Target, a bacterial cupin domain-containing protein: MEKRNIFVHNIIESKEEVFEKIISDKNFFVERIISSGQRSAEGFWYNQEQSEWVIVLQGNAKIEFEDDVILELNVGDYVLIPPHKKHRVIETSQIEKTIWLAIHYFTDK

Starting antibody Fv, heavy chain (HC) and light chain (LC): VH: QVQLQQSGPDVVRPGVSVKISCKGSGYTSTDYLIHWVKQSHAKSLEWIGVINVDSGETKYNQKFKGKAAITVDKSSSTAYLELARLTSEDSAIYYCASGEDPDTLDYWGQGTSVTVSS VL: DIVLTQSPATLSVTPGDSVSLSCRASQTIGNILHWYQQKSHESPRLLIKYASTRVSGIPSRFSGSGSGTDFTLSINSVETEDFGMYFCQQYLGSTLTFGAGTKLELK

Predicted structure:
């Protein structure tokens, strides 16, 4: 067994969010997301088949949902995004990297 | 070339506050960070906090919450560090610093000496 | 908070000696470790970023190595202008921290 640390990375600067799968299995995957002040492109929306539970571990963010709901997430805040709920990240911290942990899972039929 | 020019030294009595300025020049955009660092006479360096000049977003070392307030005047590219209710423990050199990356301190001001004397 | 422990506290050398300065982190920080020099009556100066990347204008006698928890700043053939304080710094966690420094001085 090897100890890993979710805060350890070598990302200096990126124009896009950086995704790393930590665990991948048949019905779910876990990923770390690192944001460097990115905002989603105008008109872009995530629309995914799986459920997503996501927590902010460092930094802060704002997630916009298709129904004009905006959630502000600080360290320790999490949200469960249902399948096909359109969402996008409209703001992430401008003073530090934002580190997210996301659990994606597929509900069995 | 990025340059950071700080205000001059202050000698103050205990219990008052001081406000130190840090004027930046040579930046290609207003989207940059200013950090504040305390250096005591024991030569140790302590990070006080950081501000994004464009957004005004701040983050503080928990140790300095209630002691320090970091602000910025975006139009003049000037950041400020205000220190409240000064004691002899606050006597130090205070630096502003800016990085090319969020976690590096590439450019440093000349330092501002604050002396708290009775 | 991530504690950075520097050793030795003082290093006395003769110009021309080669030296190594140690910085140890209280938890793994990858390569997010930076080195600064501070000469007497001057502001700190960034030397090495991300453990091993020398900043433009820094002499090639300075080099950095390490990852995880153990980091080293090496000075090959110390020159008289190299005397002063050396600090390591990280900002992986919520609080930016410095080591206590190593003083490089003339023997």
């Amino acid at each position: 067994m090897e100890k890993r640390n979710i805060f350890v990375h070598n990302i200096i600067e990126s124009k896009e969010e950086v995704f790393e799968k930590i665990i991948s299995d048949k019905n779910f995957f876990v990923e770390r997301i690192i944001s460097s002040g990115q905002r989603s492109a105008e008109g872009f929306w995530y629309n995914q088949e799986q459920s997503e539970w996501v927590i902010v571990l460092q930094g802060n963010a704002k997630i916009e949902f298709e129904d004009d709901v905006i959630l502000e997430l600080n360290v320790g805040d999490y949200v469960l995004i249902p399948p096909h709920k359109k969402h996008r990240v409209i703001e992430t911290s401008q003073i530090e990297k934002t580190i997210w942990l996301a659990i994606h899972y597929f509900t069995d039929k | 070339q990025v340059q950071l020019q700080q205000s001059g030294p202050d000698v103050v009595r205990p219990g008052v506050s001081v406000k130190i300025s840090c004027k930046g020049s040579g930046y290609t955009s207003t989207d940059y960070l200013i950090h504040w660092v305390k250096q005591s006479h024991a030569k140790s360096l302590e990070w006080i906090g950081v501000i994004n000049v464009d957004s005004g977003e701040t983050k503080y070392n928990q140790k300095f919450k209630g002691k320090a307030a970091i602000t910025v005047d975006k139009s003049s590219s000037t950041a400020y560090l205000e220190l409240a209710r000064l004691t002899s423990e606050d006597s130090a050199i205070y630096y502003c610093a800016s990085g090319e990356d969020p976690d590096t301190l590439d450019y440093w001001g000349q330092g501002t000496s604050v002396t708290v004397s009775s | 908070d991530i504690v950075l422990t520097q050793s030795p506290a003082t290093l006395s050398v003769t110009p021309g000696d080669s030296v190594s300065l140690s910085c140890r982190a209280s938890q793994t920080i990858g390569n997010i470790l930076h080195w600064y020099q501070q000469k007497s009556h001057e502001s700190p100066r960034l030397l090495i970023k991300y453990a091993s990347t020398r900043v433009s204008g820094i002499p090639s006698r300075f080099s950095g190595s390490g990852s995880g928890t153990d980091f080293t700043l090496s000075i090959n053939s110390v020159e008289t202008e190299d005397f002063g304080m050396y600090f390591c710094q990280q900002y992986l966690g919520s609080t930016l921290t410095f080591g206590a420094g190593t003083k490089l001085e003339l023997k």

The site is mostly loop, drawn chiefly from target residues Asn5 to Glu13 and Ser93 to Lys97. Antibody residues carry HC or LC and are numbered sequentially along each chain; unlabelled residues belong to the target. All structures and outcomes here are computed, and none has been tested experimentally.

At the start, HC Leu33, HC Val50, HC Glu57 and HC Lys59 gather around Ile95. HC Glu57 hydrogen-bonds to Asn60, Ser93 and the Gln94 backbone, HC Lys59 forms a salt bridge with Glu96, and the light chain lies against Phe7, Val8, His9 and Ile12.

With HC Pro102→Met applied in CDR-H3, predicted binding is enhanced. The proline only grazes Ile95, whereas methionine lies against Ser36 and the stretch from Gln94 to Lys97. Its long, flexible, nonpolar side chain probably fills space the ring cannot reach. LC Asn31 also comes against Asn10, and this mutant becomes the running best.

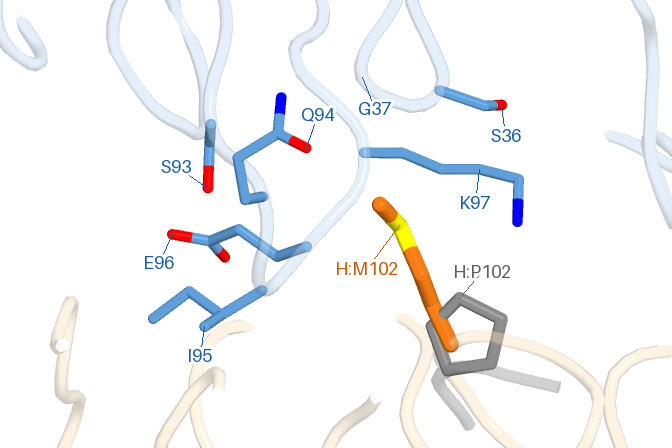
HC Pro102→Met beside Ser36 and Gln94 to Lys97, with the old side chain gray, the new one orange and target residues blue. Only one of the repeated predictions is pictured each time, with dashes for its possible hydrogen bonds; the description keeps to bonds found in a majority of the models.

The LC Gly30→Arg mutant is expected to bind far more weakly than the running best. This CDR-L1 glycine sits at the margin of Val8 and Asn10. With arginine the complex cannot be placed reliably, so there are no new contacts to read. A large charged side chain may be hard to accommodate here.

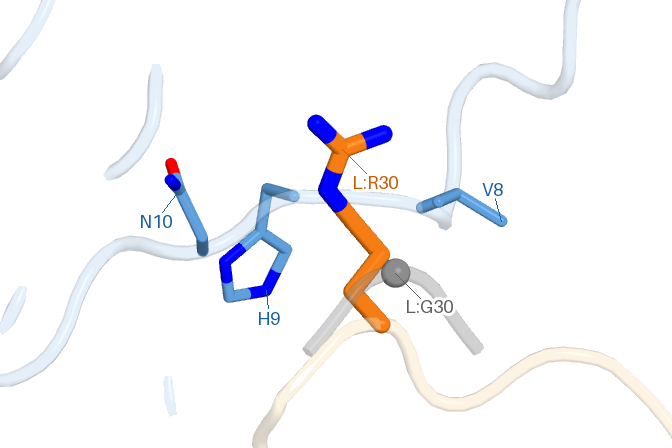
LC Gly30→Arg near Val8, His9 and Asn10.

It seems from the prediction that LC Leu92→Tyr, in CDR-L3, binds less strongly than the running best. Leucine rests against Phe7 and Val8. Tyrosine keeps both, adds His9 and hydrogen-bonds to the Phe7 and His9 backbone, while HC Asp103 gains a salt bridge to Lys97. These richer contacts do not explain the loss, though the bulky ring may carry a cost of its own.

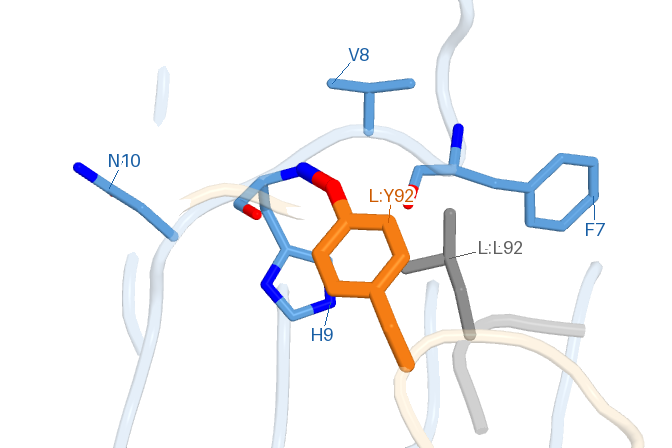
LC Leu92→Tyr alongside Phe7 to Asn10.

For LC Tyr91→Phe, next door, computed affinity is similar to that of the running best. Either ring only brushes Ile95, so the hydroxyl appears to contribute little in this setting. The tyrosine stays.

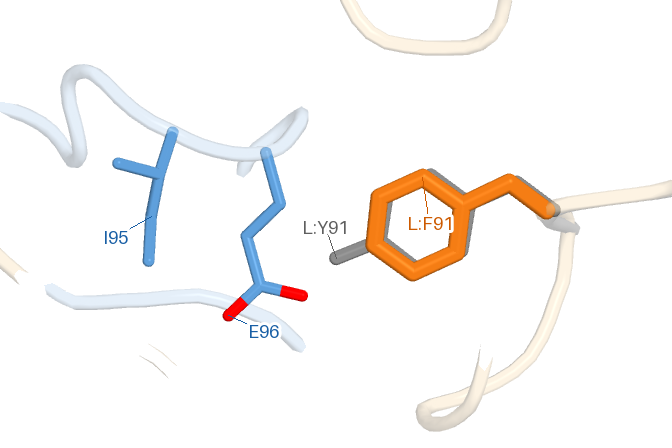
LC Tyr91→Phe near Ile95 and Glu96.

Set against the running best, LC Thr28→Arg in CDR-L1 is judged equivalent in predicted binding. Threonine skims Asn5 and Val8, and arginine skims only Val8, finding no charged partner. Small gains elsewhere, including the HC Asp103 bridge to Lys97, bring no net benefit. The position probably lies too far out to matter much.

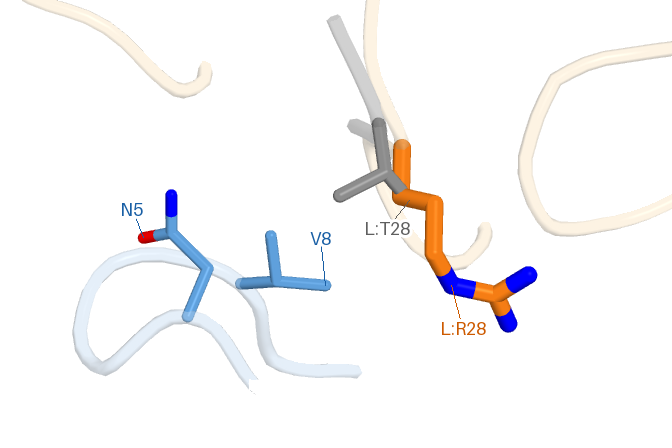
LC Thr28→Arg near Asn5 and Val8.

Next is HC Ile51→Gly in CDR-H2, and the predicted call is no real change. The residue has only marginal contact with Ile95 before and after, and LC Asn31 picks up a backbone hydrogen bond with Asn10. Since the whole side chain can go, it presumably does little for the interface.

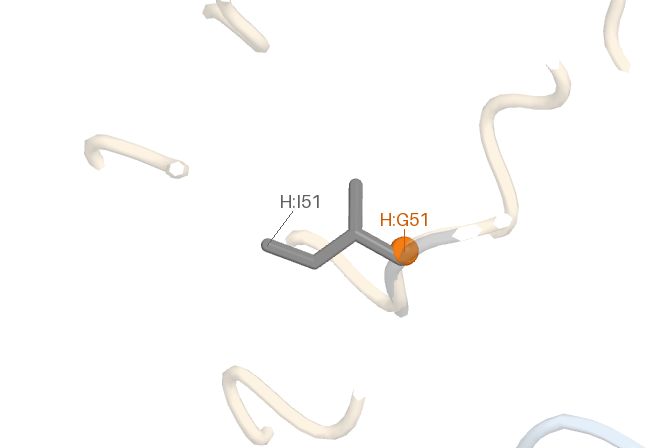
HC Ile51→Gly, with no target residue near enough to draw.

With HC Asp101→Ser applied in CDR-H3, modelled binding is maintained. The aspartate sits close to Glu13, acid beside acid, and serine replaces that with a neutral contact. One might expect a gain, but this repulsion seems to cost little, perhaps because solvent screens it. The aspartate is retained.

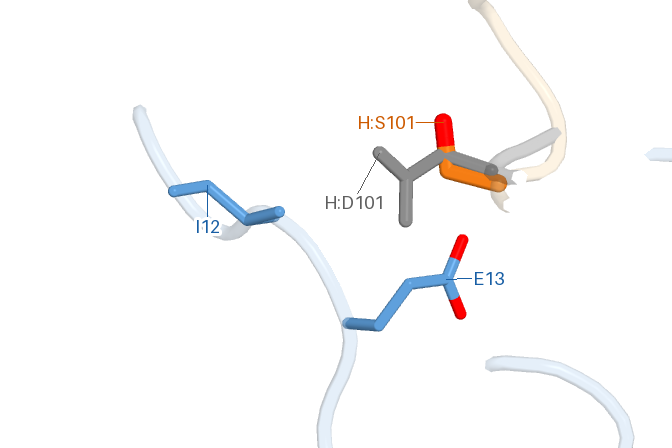
HC Asp101→Ser near Ile12 and Glu13.

The double mutant HC Lys59→Arg with LC Leu92→Glu is expected to bind far more weakly than the running best. It alters both the CDR-H2 lysine that meets Ile95 and Glu96 and the leucine that covers Phe7 and Val8, and no trustworthy complex emerges. Arginine keeps the charge but changes its shape, while glutamate brings an acid to a nonpolar patch. Either or both could be responsible.

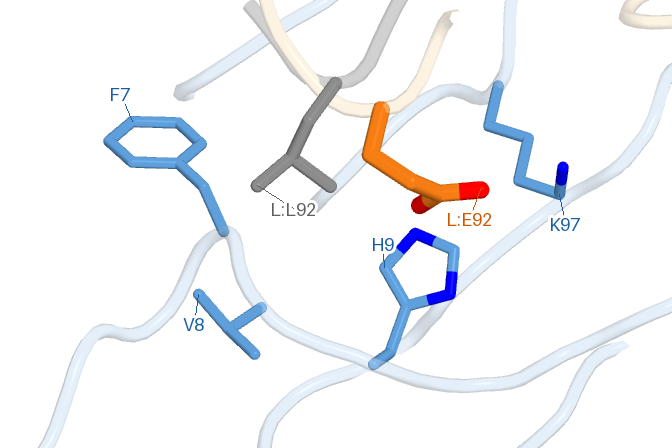
LC Leu92→Glu with Phe7, Val8, His9 and Lys97.

The LC Leu92→Gln mutant seems, as modelled, to bind about as strongly as the running best. Glutamine gives up Phe7 and Val8 to rest against His9 and hydrogen-bond with it, while LC Thr28 settles against Val8. A polar contact apparently makes up for the nonpolar ones without surpassing them, and leucine stays.

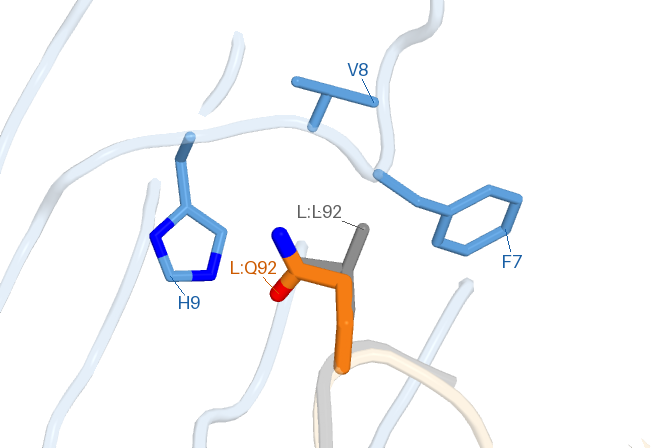
LC Leu92→Gln beside Phe7, Val8 and His9.

For LC Asn31→Leu in CDR-L1, predicted affinity is similar to that of the running best. Both side chains lie against Asn10, and the mutant adds a backbone hydrogen bond to it. That bond also turns up in mutants that keep the asparagine, so it probably depends more on loop placement than on this side chain.

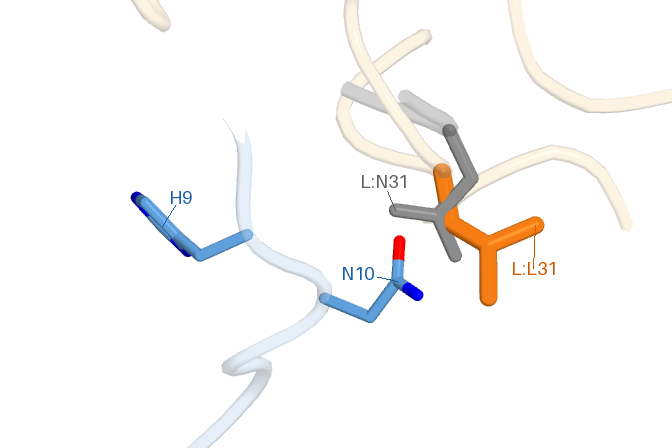
LC Asn31→Leu near His9 and Asn10.

Combining LC Gly30→Arg with LC Leu92→Ile gives predicted binding that is worse than the running best's. This time the arginine can be placed, lying along Val8, His9 and Asn10, and isoleucine trades Phe7 for His9 while keeping Val8. LC Ile32 takes over the Asn10 contact from LC Asn31. Arginine's earlier showing makes it a suspect, but the isoleucine is not tested alone, so its share is unknown.

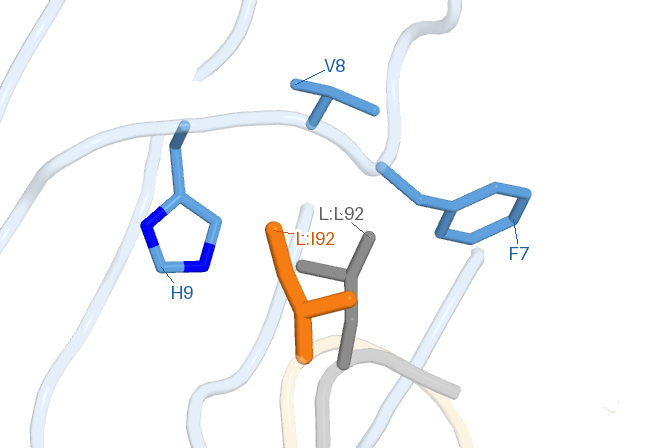
LC Leu92→Ile beside Phe7, Val8 and His9.

Next is HC Val50→Tyr in CDR-H2, and the predicted call is a large drop in binding. Valine is part of the nonpolar seat for Ile95, and the mutant yields no dependable arrangement of the complex. The likeliest reading is that an aromatic ring takes up room that Ile95 needs.

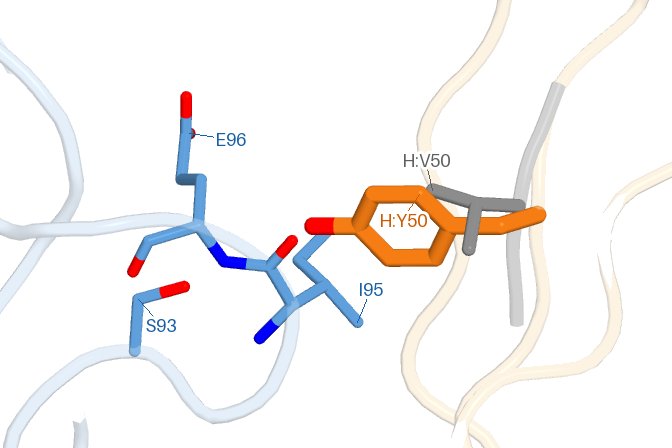
HC Val50→Tyr, laid onto the earlier design's pose, with Ser93, Ile95 and Glu96.

With HC Lys59→Glu applied, computed binding is reduced. Glutamate still touches Ile95, but the salt bridge to Glu96 gives way to a pair of neighbouring negative charges. That repulsion probably accounts for the loss, which comes even though HC Asp101 is no longer close to Glu13.

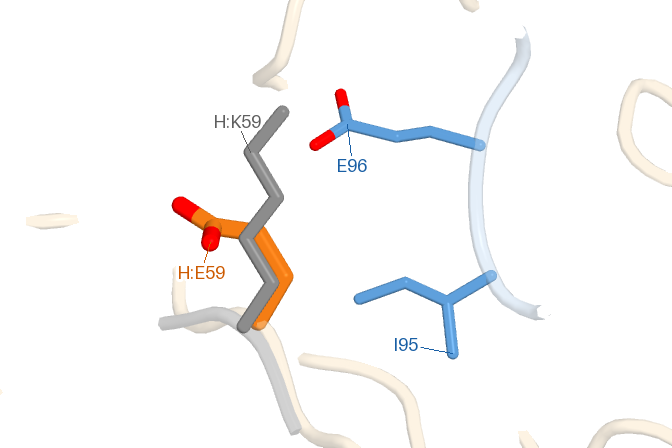
HC Lys59→Glu beside Ile95 and Glu96.

The HC Ser55→Ala mutant, in CDR-H2, is expected to bind on par with the running best. Serine just reaches Gln94, and alanine sits against it a little more firmly. Either small residue seems to suit this edge, so the running best still carries only HC Met102 as a change.

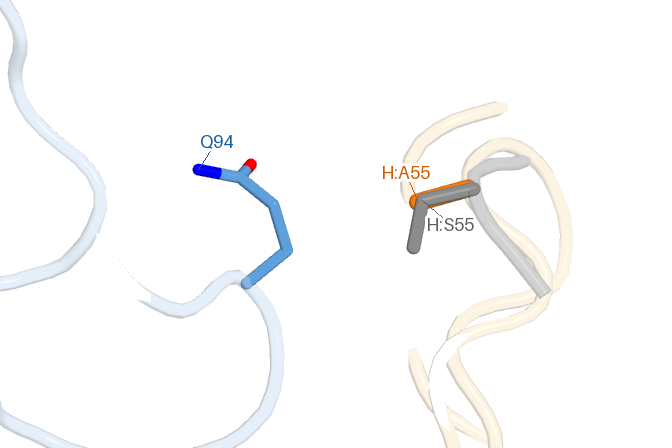
HC Ser55→Ala near Gln94.

It seems from the prediction that HC Asn52→Ser together with LC Gly93→Leu binds more strongly than the running best. In CDR-H2, serine gives up the asparagine's packing against Gln94 and its hydrogen bond to that residue's backbone, leaving light contact with Gln94 and Ile95. In CDR-L3, where glycine has no lasting contact, leucine reaches Phe7, a natural nonpolar partner, and LC Leu92 lets go of it.

Hydrogen bonds appear from LC Tyr91 to the Ile95 backbone, from LC Ser94 to Glu96 and, through backbone, between LC Asn31 and Asn10. The HC Lys59 salt bridge is lost. This looks like a resettling of the interface, and neither substitution can be credited alone. Both are carried forward.

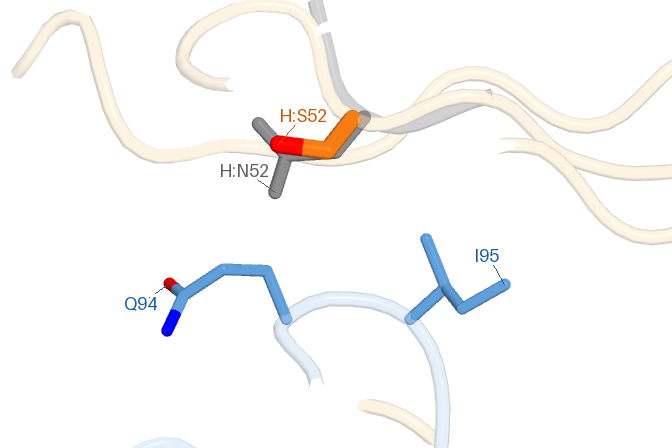
HC Asn52→Ser beside Gln94 and Ile95.

For LC Leu92→Asn, modelled affinity is similar to that of the new running best. Leucine now rests on Val8, whereas asparagine merely brushes Phe7, and LC Ile32 loses His9. With LC Leu93 covering Phe7, close packing at this position appears dispensable. The substitution is not kept.

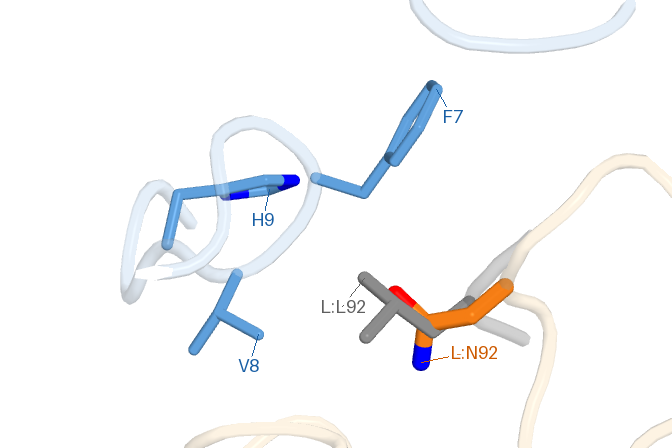
LC Leu92→Asn near Phe7, Val8 and His9.

Set against the running best, LC Tyr50→Thr in CDR-L2 is judged better in predicted binding. Tyrosine lies against Ile12, which threonine hardly reaches, but HC Asp101 and HC Asp103 now both close in on Ile12. HC Asp101 stops packing against Glu13, and LC Ile32 leaves His9. Removing the ring plausibly lets CDR-H3 approach more closely, and the substitution is kept.

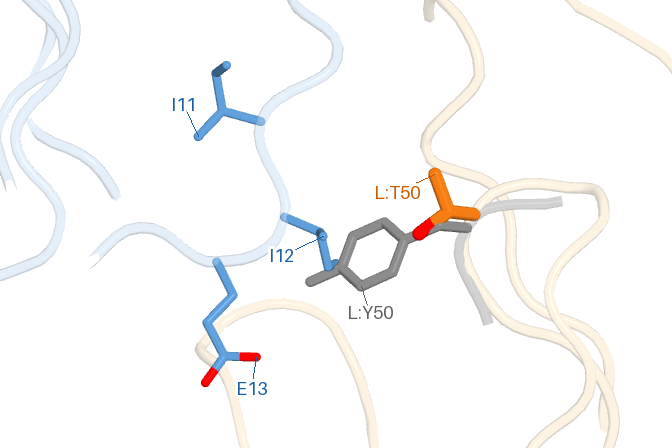
LC Tyr50→Thr near Ile11, Ile12 and Glu13.

The best design overall carries HC Asn52→Ser, HC Pro102→Met, LC Tyr50→Thr and LC Gly93→Leu. It is predicted to bind far better than the starting antibody, with a confidently modelled interface. In that model HC Ser52 and HC Ser55 both hydrogen-bond to Gln94, HC Asp103 forms a salt bridge with Lys97, and LC Leu92 rests against His9.

Final sequence: VH: QVQLQQSGPDVVRPGVSVKISCKGSGYTSTDYLIHWVKQSHAKSLEWIGVISVDSGETKYNQKFKGKAAITVDKSSSTAYLELARLTSEDSAIYYCASGEDMDTLDYWGQGTSVTVSS VL: DIVLTQSPATLSVTPGDSVSLSCRASQTIGNILHWYQQKSHESPRLLIKTASTRVSGIPSRFSGSGSGTDFTLSINSVETEDFGMYFCQQYLLSTLTFGAGTKLELK

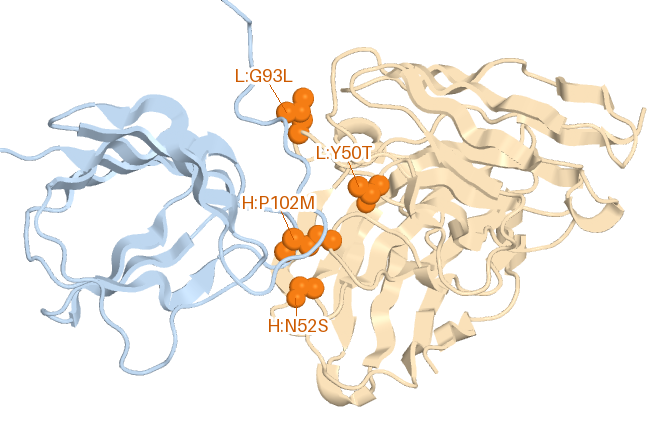
The whole final complex, target pale blue and antibody pale orange, with side chains that differ from the start as orange spheres.

The predictions favor a binder built around Ile95. That means a nonpolar seat from HC Leu33 and a compact HC Val50, with a long, flexible side chain at HC position 102 reaching from Ser36 across Gln94 to Lys97. Polar partners surround this core: HC Glu57, present throughout, for Asn60, Ser93 and Gln94, and LC Ser94 for Glu96. On the target's N-terminal stretch, they favor a small residue at LC position 50, leaving Ile12 to CDR-H3. They also favor leucine at LC position 93 against Phe7, though only as tested alongside serine at HC position 52.

They disfavor a large ring at HC position 50, an acid at HC position 59 facing Glu96, and arginine in place of LC Gly30. LC position 92 accepts leucine or a neutral amide, but tyrosine fares worse, as do glutamate and isoleucine in their double mutants. Extra contacts are no guarantee of a predicted gain, and here making room can help as well as filling it.